# Editing an antibody against a barstar family protein

The target is a barstar family protein from an Alphaproteobacteria bacterium, possibly one domain of a larger chain. Its binding site is mostly helical, with neighbouring loops, and mixes hydrophobic, polar and charged side chains.

Target sequence: MAWDVVQINCDAIVDERSFHEEFAQAFGFPDQYDYTTVSWLKLLSQLDNAEKRLTAVYCEPNEVITIELLNVAAFAARCPEQMTLCIEGVAYINWARIEQDLKPVLALAFYGQQYYDLSDF

Starting antibody Fv: VH: QVQLPESGPRLVKPSETLSLTCSVSGESIDSSYSLWTWIRQHPGKGLEWIGNILFDPLIGYSPSLKTRLTISIDTSKNQFYLRLNSATAADTAVYYCARSNPGKGESFLNALVIDVWGQGTTVTVSS VL: DIVMTQSPLSLPVTPGEPASISCRSSQSYLHSNGKIYADWYLQKPGQSPQLLIYLTSNRASGVPDRFSGSGSGTYFTLKISRVEAEDVGVYYCMQSRLFPPTFGQGTKVEIK

Numbering runs sequentially along each chain. Antibody residues are marked heavy or light, and all others belong to the target. Every structure and change in binding here comes from computation, not experiment. Each trial edits the parent sequence, the best design so far, and is compared with it.

## Trial 1: heavy P57R

Heavy Pro57, in CDR-H2, rests against Ser45. What happens when it becomes arginine?

Prediction: The antibody is less likely to bind, by the model, and the edit is dropped. No reliable pose emerges, so contacts cannot explain the result.

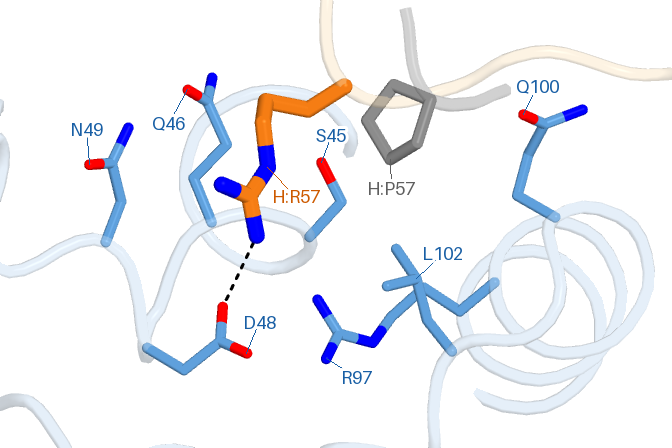
Heavy P57R (old side chain gray, new orange) is shown with target residues in blue, including Ser45, Asp48 and Arg97. Dashes in these pictures mark polar contacts in a single prediction; the text counts only contacts that most of the models share.

## Trial 2: heavy G60L

Heavy Gly60, also in CDR-H2, only grazes Trp95. How does leucine fare here?

Prediction: The edit is expected to help and joins the parent sequence. Heavy Leu60 lies against Tyr92, Trp95 and Ala96, probably covering a hydrophobic patch that glycine leaves open. This apparently outweighs a lost hydrogen bond between heavy Lys66 and the Glu99 backbone.

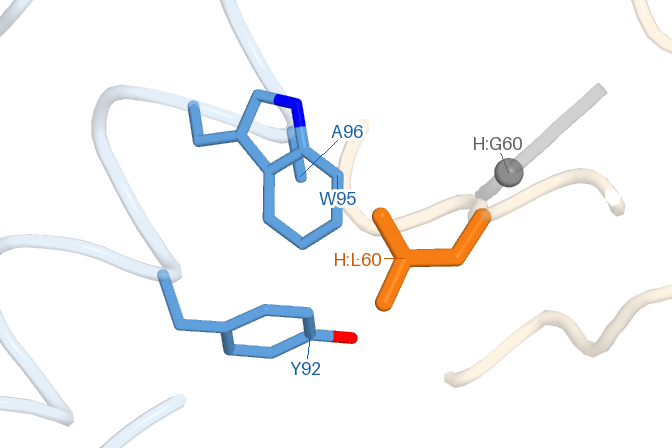
Heavy G60L appears with target Tyr92, Trp95 and Ala96.

## Trial 3: heavy L58F

Heavy Leu58 in CDR-H2 contacts Leu41 and Ser45. What does an aromatic ring do in its place?

Prediction: Phenylalanine is predicted to impair binding, so leucine stays. The ring may be too bulky, though there is no dependable pose to confirm this.

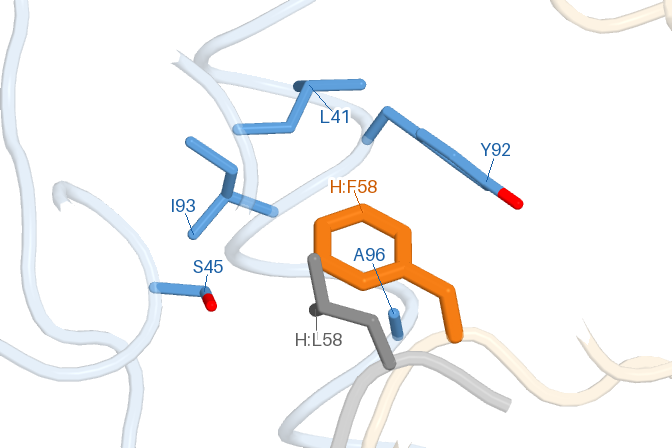
Heavy L58F is drawn with target Leu41, Ser45, Tyr92, Ile93 and Ala96.

## Trial 4: heavy S32N, heavy P57R and light P100L

Heavy Ser32 (CDR-H1) and light Pro100 (CDR-L3) make no lasting target contact, while heavy Pro57 now sits against target Arg97 and Leu102. What follows when they become asparagine, leucine and arginine, respectively?

Prediction: The antibody is predicted to bind more tightly, and all three edits are kept. Heavy Asn32 hydrogen-bonds to Asp34, Ser39 and Lys42, and light Leu100 meets Trp95. Heavy Arg57 forms a salt bridge with Asp48, despite lying near the like charge of target Arg97. At Glu88, light Arg97 and light Leu98 gain contacts as heavy Ser107 loses its hydrogen bond.

No single edit can take the credit. Heavy P57R alone is unfavorable in trial 1, so its effect may depend on its surroundings.

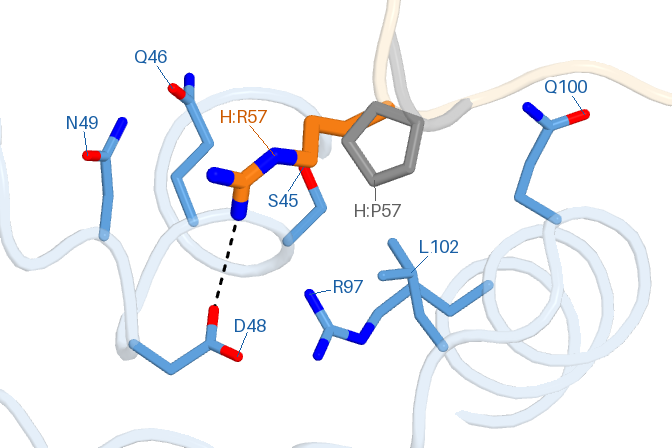
Heavy P57R is shown among target residues including Asp48, Arg97 and Leu102.

## Trial 5: heavy F108Y

Heavy Phe108, in CDR-H3, leans on Thr37 and Leu41. Does adding a hydroxyl matter?

Prediction: Modelled binding is about the same, and the parent sequence stands. The tyrosine contacts Glu81 instead, heavy Glu106 leaves that residue, and heavy Pro102 reaches Val38. These exchanges may cancel out.

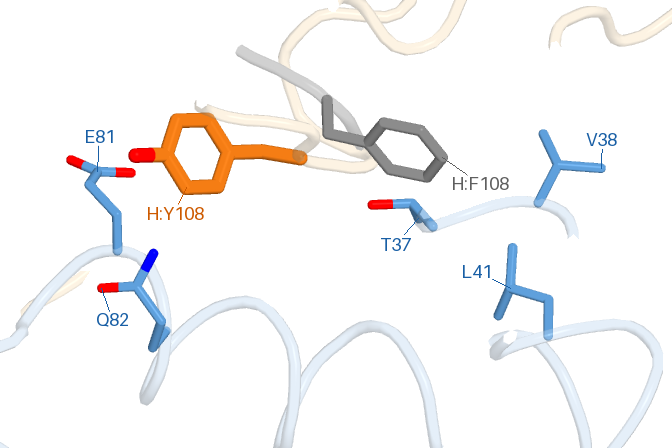
Heavy F108Y appears with target Thr37, Val38, Leu41, Glu81 and Gln82.

## Trial 6: heavy D56S

Heavy Asp56, in CDR-H2, makes only glancing contact with Gln100. What is the effect of serine?

Prediction: The edit is expected to hurt badly and is discarded. No trustworthy pose results, and the old contact does not explain the loss. Aspartate might support the loop's shape.

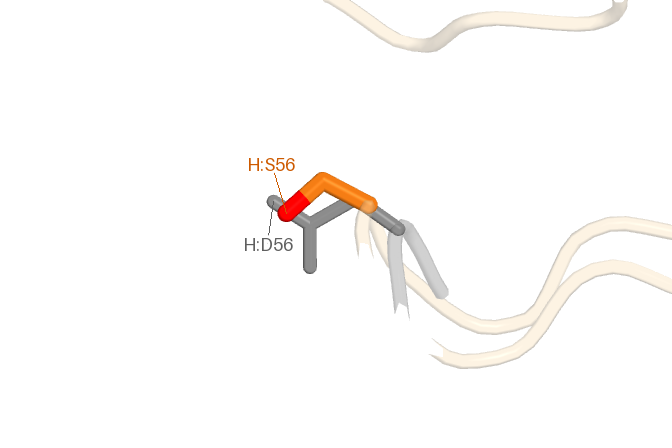
Heavy D56S is shown with no target residue near enough to draw.

## Trial 7: heavy L58I, L60W and Y61H

In CDR-H2, heavy Leu58 touches Leu41, Ser45 and Tyr92; heavy Leu60 covers Tyr92, Trp95 and Ala96; and heavy Tyr61 brushes Glu99 and Gln100. How do isoleucine, tryptophan and histidine compare?

Prediction: This variant is predicted to bind more weakly and is set aside. Heavy Ile58 adds Ala96, heavy Trp60 adds Glu99 and a hydrogen bond to Tyr92, and heavy His61 skims Gln100. Light Leu98 loses Glu88. The new shapes may disturb the fit despite the added contacts, but no edit is isolated.

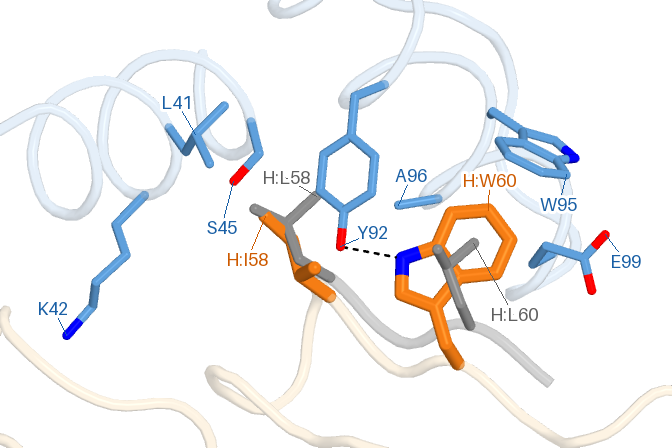
Heavy L58I and L60W are drawn with target residues including Leu41, Tyr92, Trp95 and Glu99.

## Trial 8: heavy F55D

Heavy Phe55, in CDR-H2, lies against Lys42 and Gln46. What comes of exchanging its ring for aspartate?

Prediction: The edit is predicted to improve binding greatly and enters the parent sequence. Heavy Asp55 still contacts Lys42 and hydrogen-bonds to Gln46. Heavy Asp56 gains a hydrogen bond to Gln46 and a salt bridge with Lys52, while heavy Arg57 reaches Asn49. A polar side chain probably lets the loop settle against this polar surface.

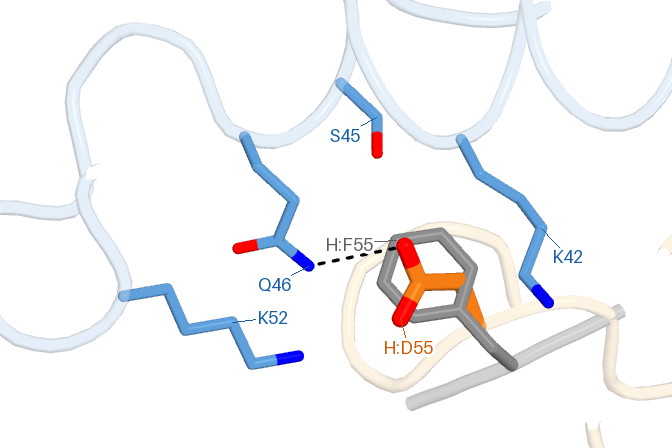
Heavy F55D appears with target Lys42, Ser45, Gln46 and Lys52.

## Trial 9: heavy R57N, heavy E106T and light L98D

Heavy Arg57 pairs with Asp48 and touches Gln46, Asn49 and Leu102. Heavy Glu106 (CDR-H3) contacts Glu81, and light Leu98 (CDR-L3) contacts Glu88. What if they become asparagine, threonine and aspartate?

Prediction: By the model, the antibody is far less likely to bind, and none of the edits is kept. Heavy Asn57 hydrogen-bonds to Gln46 but lacks the salt bridge. Heavy Thr106 scarcely reaches Glu81, and light Asp98 only brushes Trp95. Losing the bridge and placing an acid near Glu88 could both contribute.

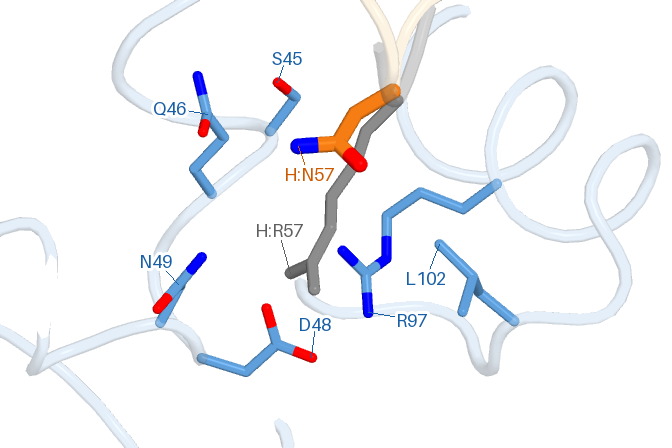
Heavy R57N is shown with target residues including Gln46, Asp48 and Asn49.

## Trial 10: heavy E106T

The contact between heavy Glu106 and Glu81 brings like charges together. What does threonine do on its own?

Prediction: It is expected to hurt, so glutamate remains. Heavy Thr106 only grazes Glu16. Although heavy Ser107 gains a hydrogen bond to Glu81, heavy Phe108 loses Thr37, Val38 and Leu41. That lost packing may cost more than relieving the repulsion returns.

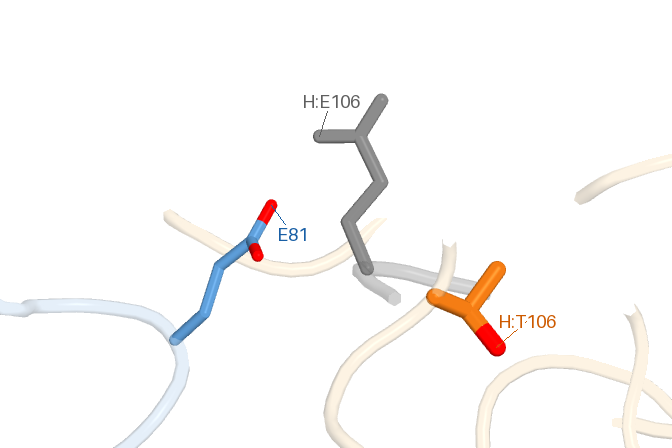
Heavy E106T is drawn with target Glu81.

## Trial 11: heavy E106T, L109R and L112M

Within CDR-H3, heavy Glu106 touches Glu81, heavy Leu109 rests on Glu88, and heavy Leu112 has no persistent target contact. How do threonine, arginine and methionine fare together?

Prediction: The variant is predicted to bind much more weakly and is dropped. Heavy Thr106 skims Glu16 and Thr37, heavy Arg109 hardly reaches Glu88, and heavy Met112 still lacks a steady partner. Heavy Phe108 trades Val38 for Glu88. Looser loop packing is a plausible cause.

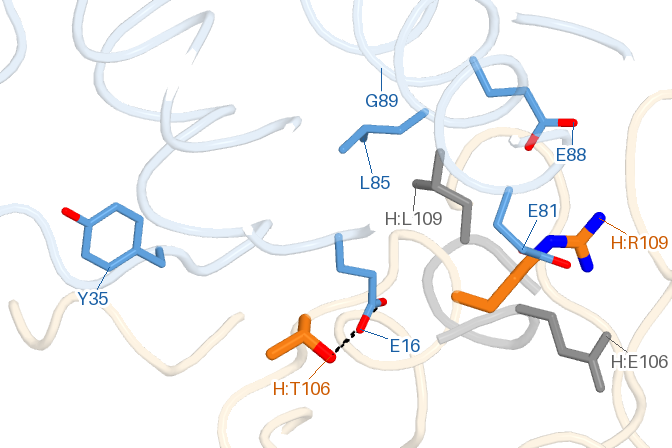
Heavy L109R and E106T appear with target residues including Glu16, Glu81 and Glu88.

## Trial 12: heavy L109R

Heavy Leu109 sits against the acidic Glu88. What happens with arginine as the only edit?

Prediction: It is predicted to impair binding severely, and leucine is retained. Heavy Arg109 forms a salt bridge with Glu81, while heavy Glu106 loses that residue and heavy Phe108 loses Val38. Together with trial 11, this suggests that leucine seats the loop in a way a charge pair cannot replace.

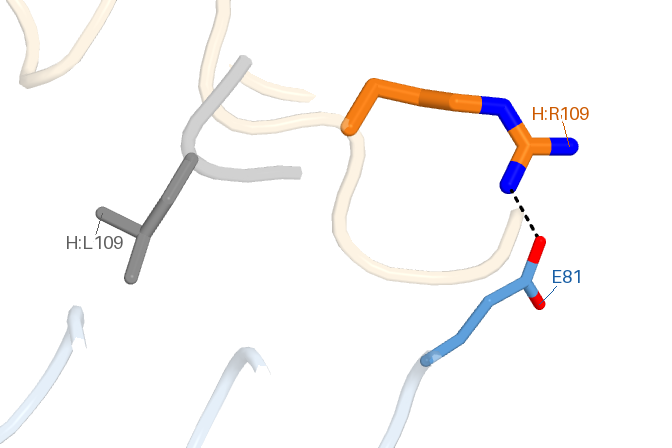
Heavy L109R is shown with target Glu81, the old binder overlaid on the new pose.

## Trial 13: heavy D56E

Heavy Asp56 now hydrogen-bonds to Gln46 and pairs with Lys52. How does a longer acid compare?

Prediction: The antibody is less likely to bind, by the model, so aspartate stays. Glutamate keeps both interactions, but heavy Asp55 loses its hydrogen bond to Gln46. Given the serine result, both length and charge may matter here.

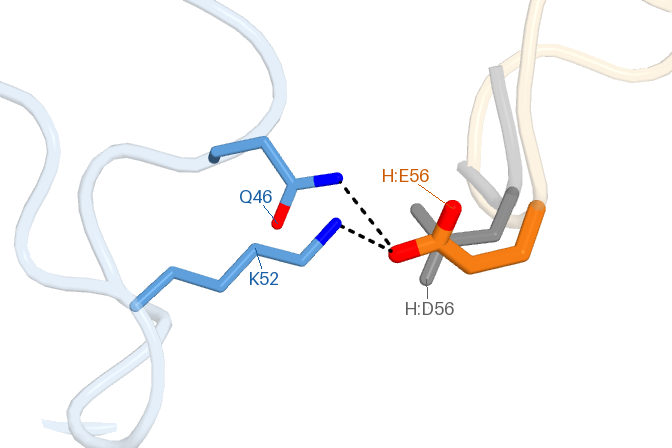
Heavy D56E is drawn with target Gln46 and Lys52.

## Trial 14: heavy D55Q

Heavy Asp55 touches Lys42 and hydrogen-bonds to Gln46. What does neutral glutamine do there?

Prediction: Binding is expected to stay about level, and the parent sequence is unchanged. Heavy Gln55 contacts Lys42 and hydrogen-bonds to Ser45 and Gln46. The gain in trial 8 therefore seems to reflect polarity more than negative charge.

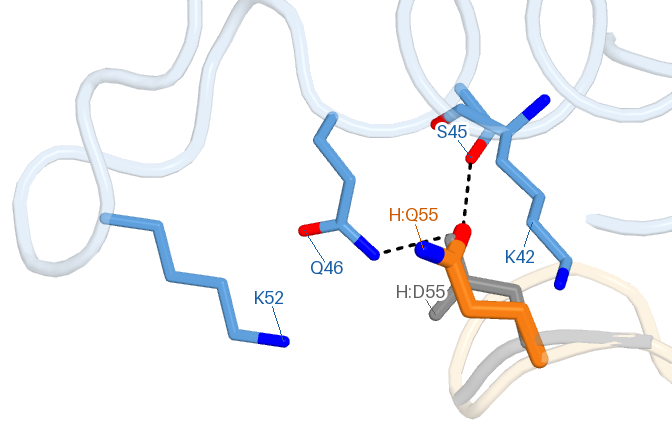
Heavy D55Q appears with target Lys42, Ser45, Gln46 and Lys52.

## The resulting design

The best design comes from trial 8. It carries heavy S32N, F55D, P57R and G60L with light P100L, and is predicted to bind far more tightly than the start, with a confidently modelled interface.

Final sequence: VH: QVQLPESGPRLVKPSETLSLTCSVSGESIDSNYSLWTWIRQHPGKGLEWIGNILDDRLILYSPSLKTRLTISIDTSKNQFYLRLNSATAADTAVYYCARSNPGKGESFLNALVIDVWGQGTTVTVSS VL: DIVMTQSPLSLPVTPGEPASISCRSSQSYLHSNGKIYADWYLQKPGQSPQLLIYLTSNRASGVPDRFSGSGSGTYFTLKISRVEAEDVGVYYCMQSRLFLPTFGQGTKVEIK

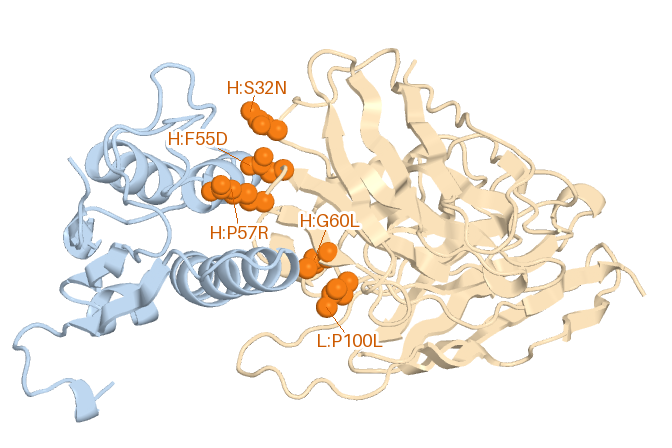
The whole final complex shows the target in pale blue, the binder in pale orange and side chains that differ from the start as orange spheres.

## What this target wants

The predictions favor an interface centred on CDR-H2. One part is hydrophobic: leucines at heavy 58 and 60 cover Leu41, Tyr92, Ile93, Trp95 and Ala96. The other is polar: aspartate or glutamine at heavy 55 hydrogen-bonds to Gln46, and aspartate at heavy 56 pairs with Lys52. Heavy Asn32 at Ser39 and Lys42, heavy Arg57 at Asp48 and light Leu100 at Trp95 are favored as a group.

In CDR-H3, the predictions favor keeping heavy Glu106, heavy Leu109 and either phenylalanine or tyrosine at heavy 108. They disfavor serine or glutamate at heavy 56, phenylalanine at heavy 58, threonine at heavy 106 and arginine at heavy 109. Improving a charge match at the expense of neighbouring packing is expected to hurt.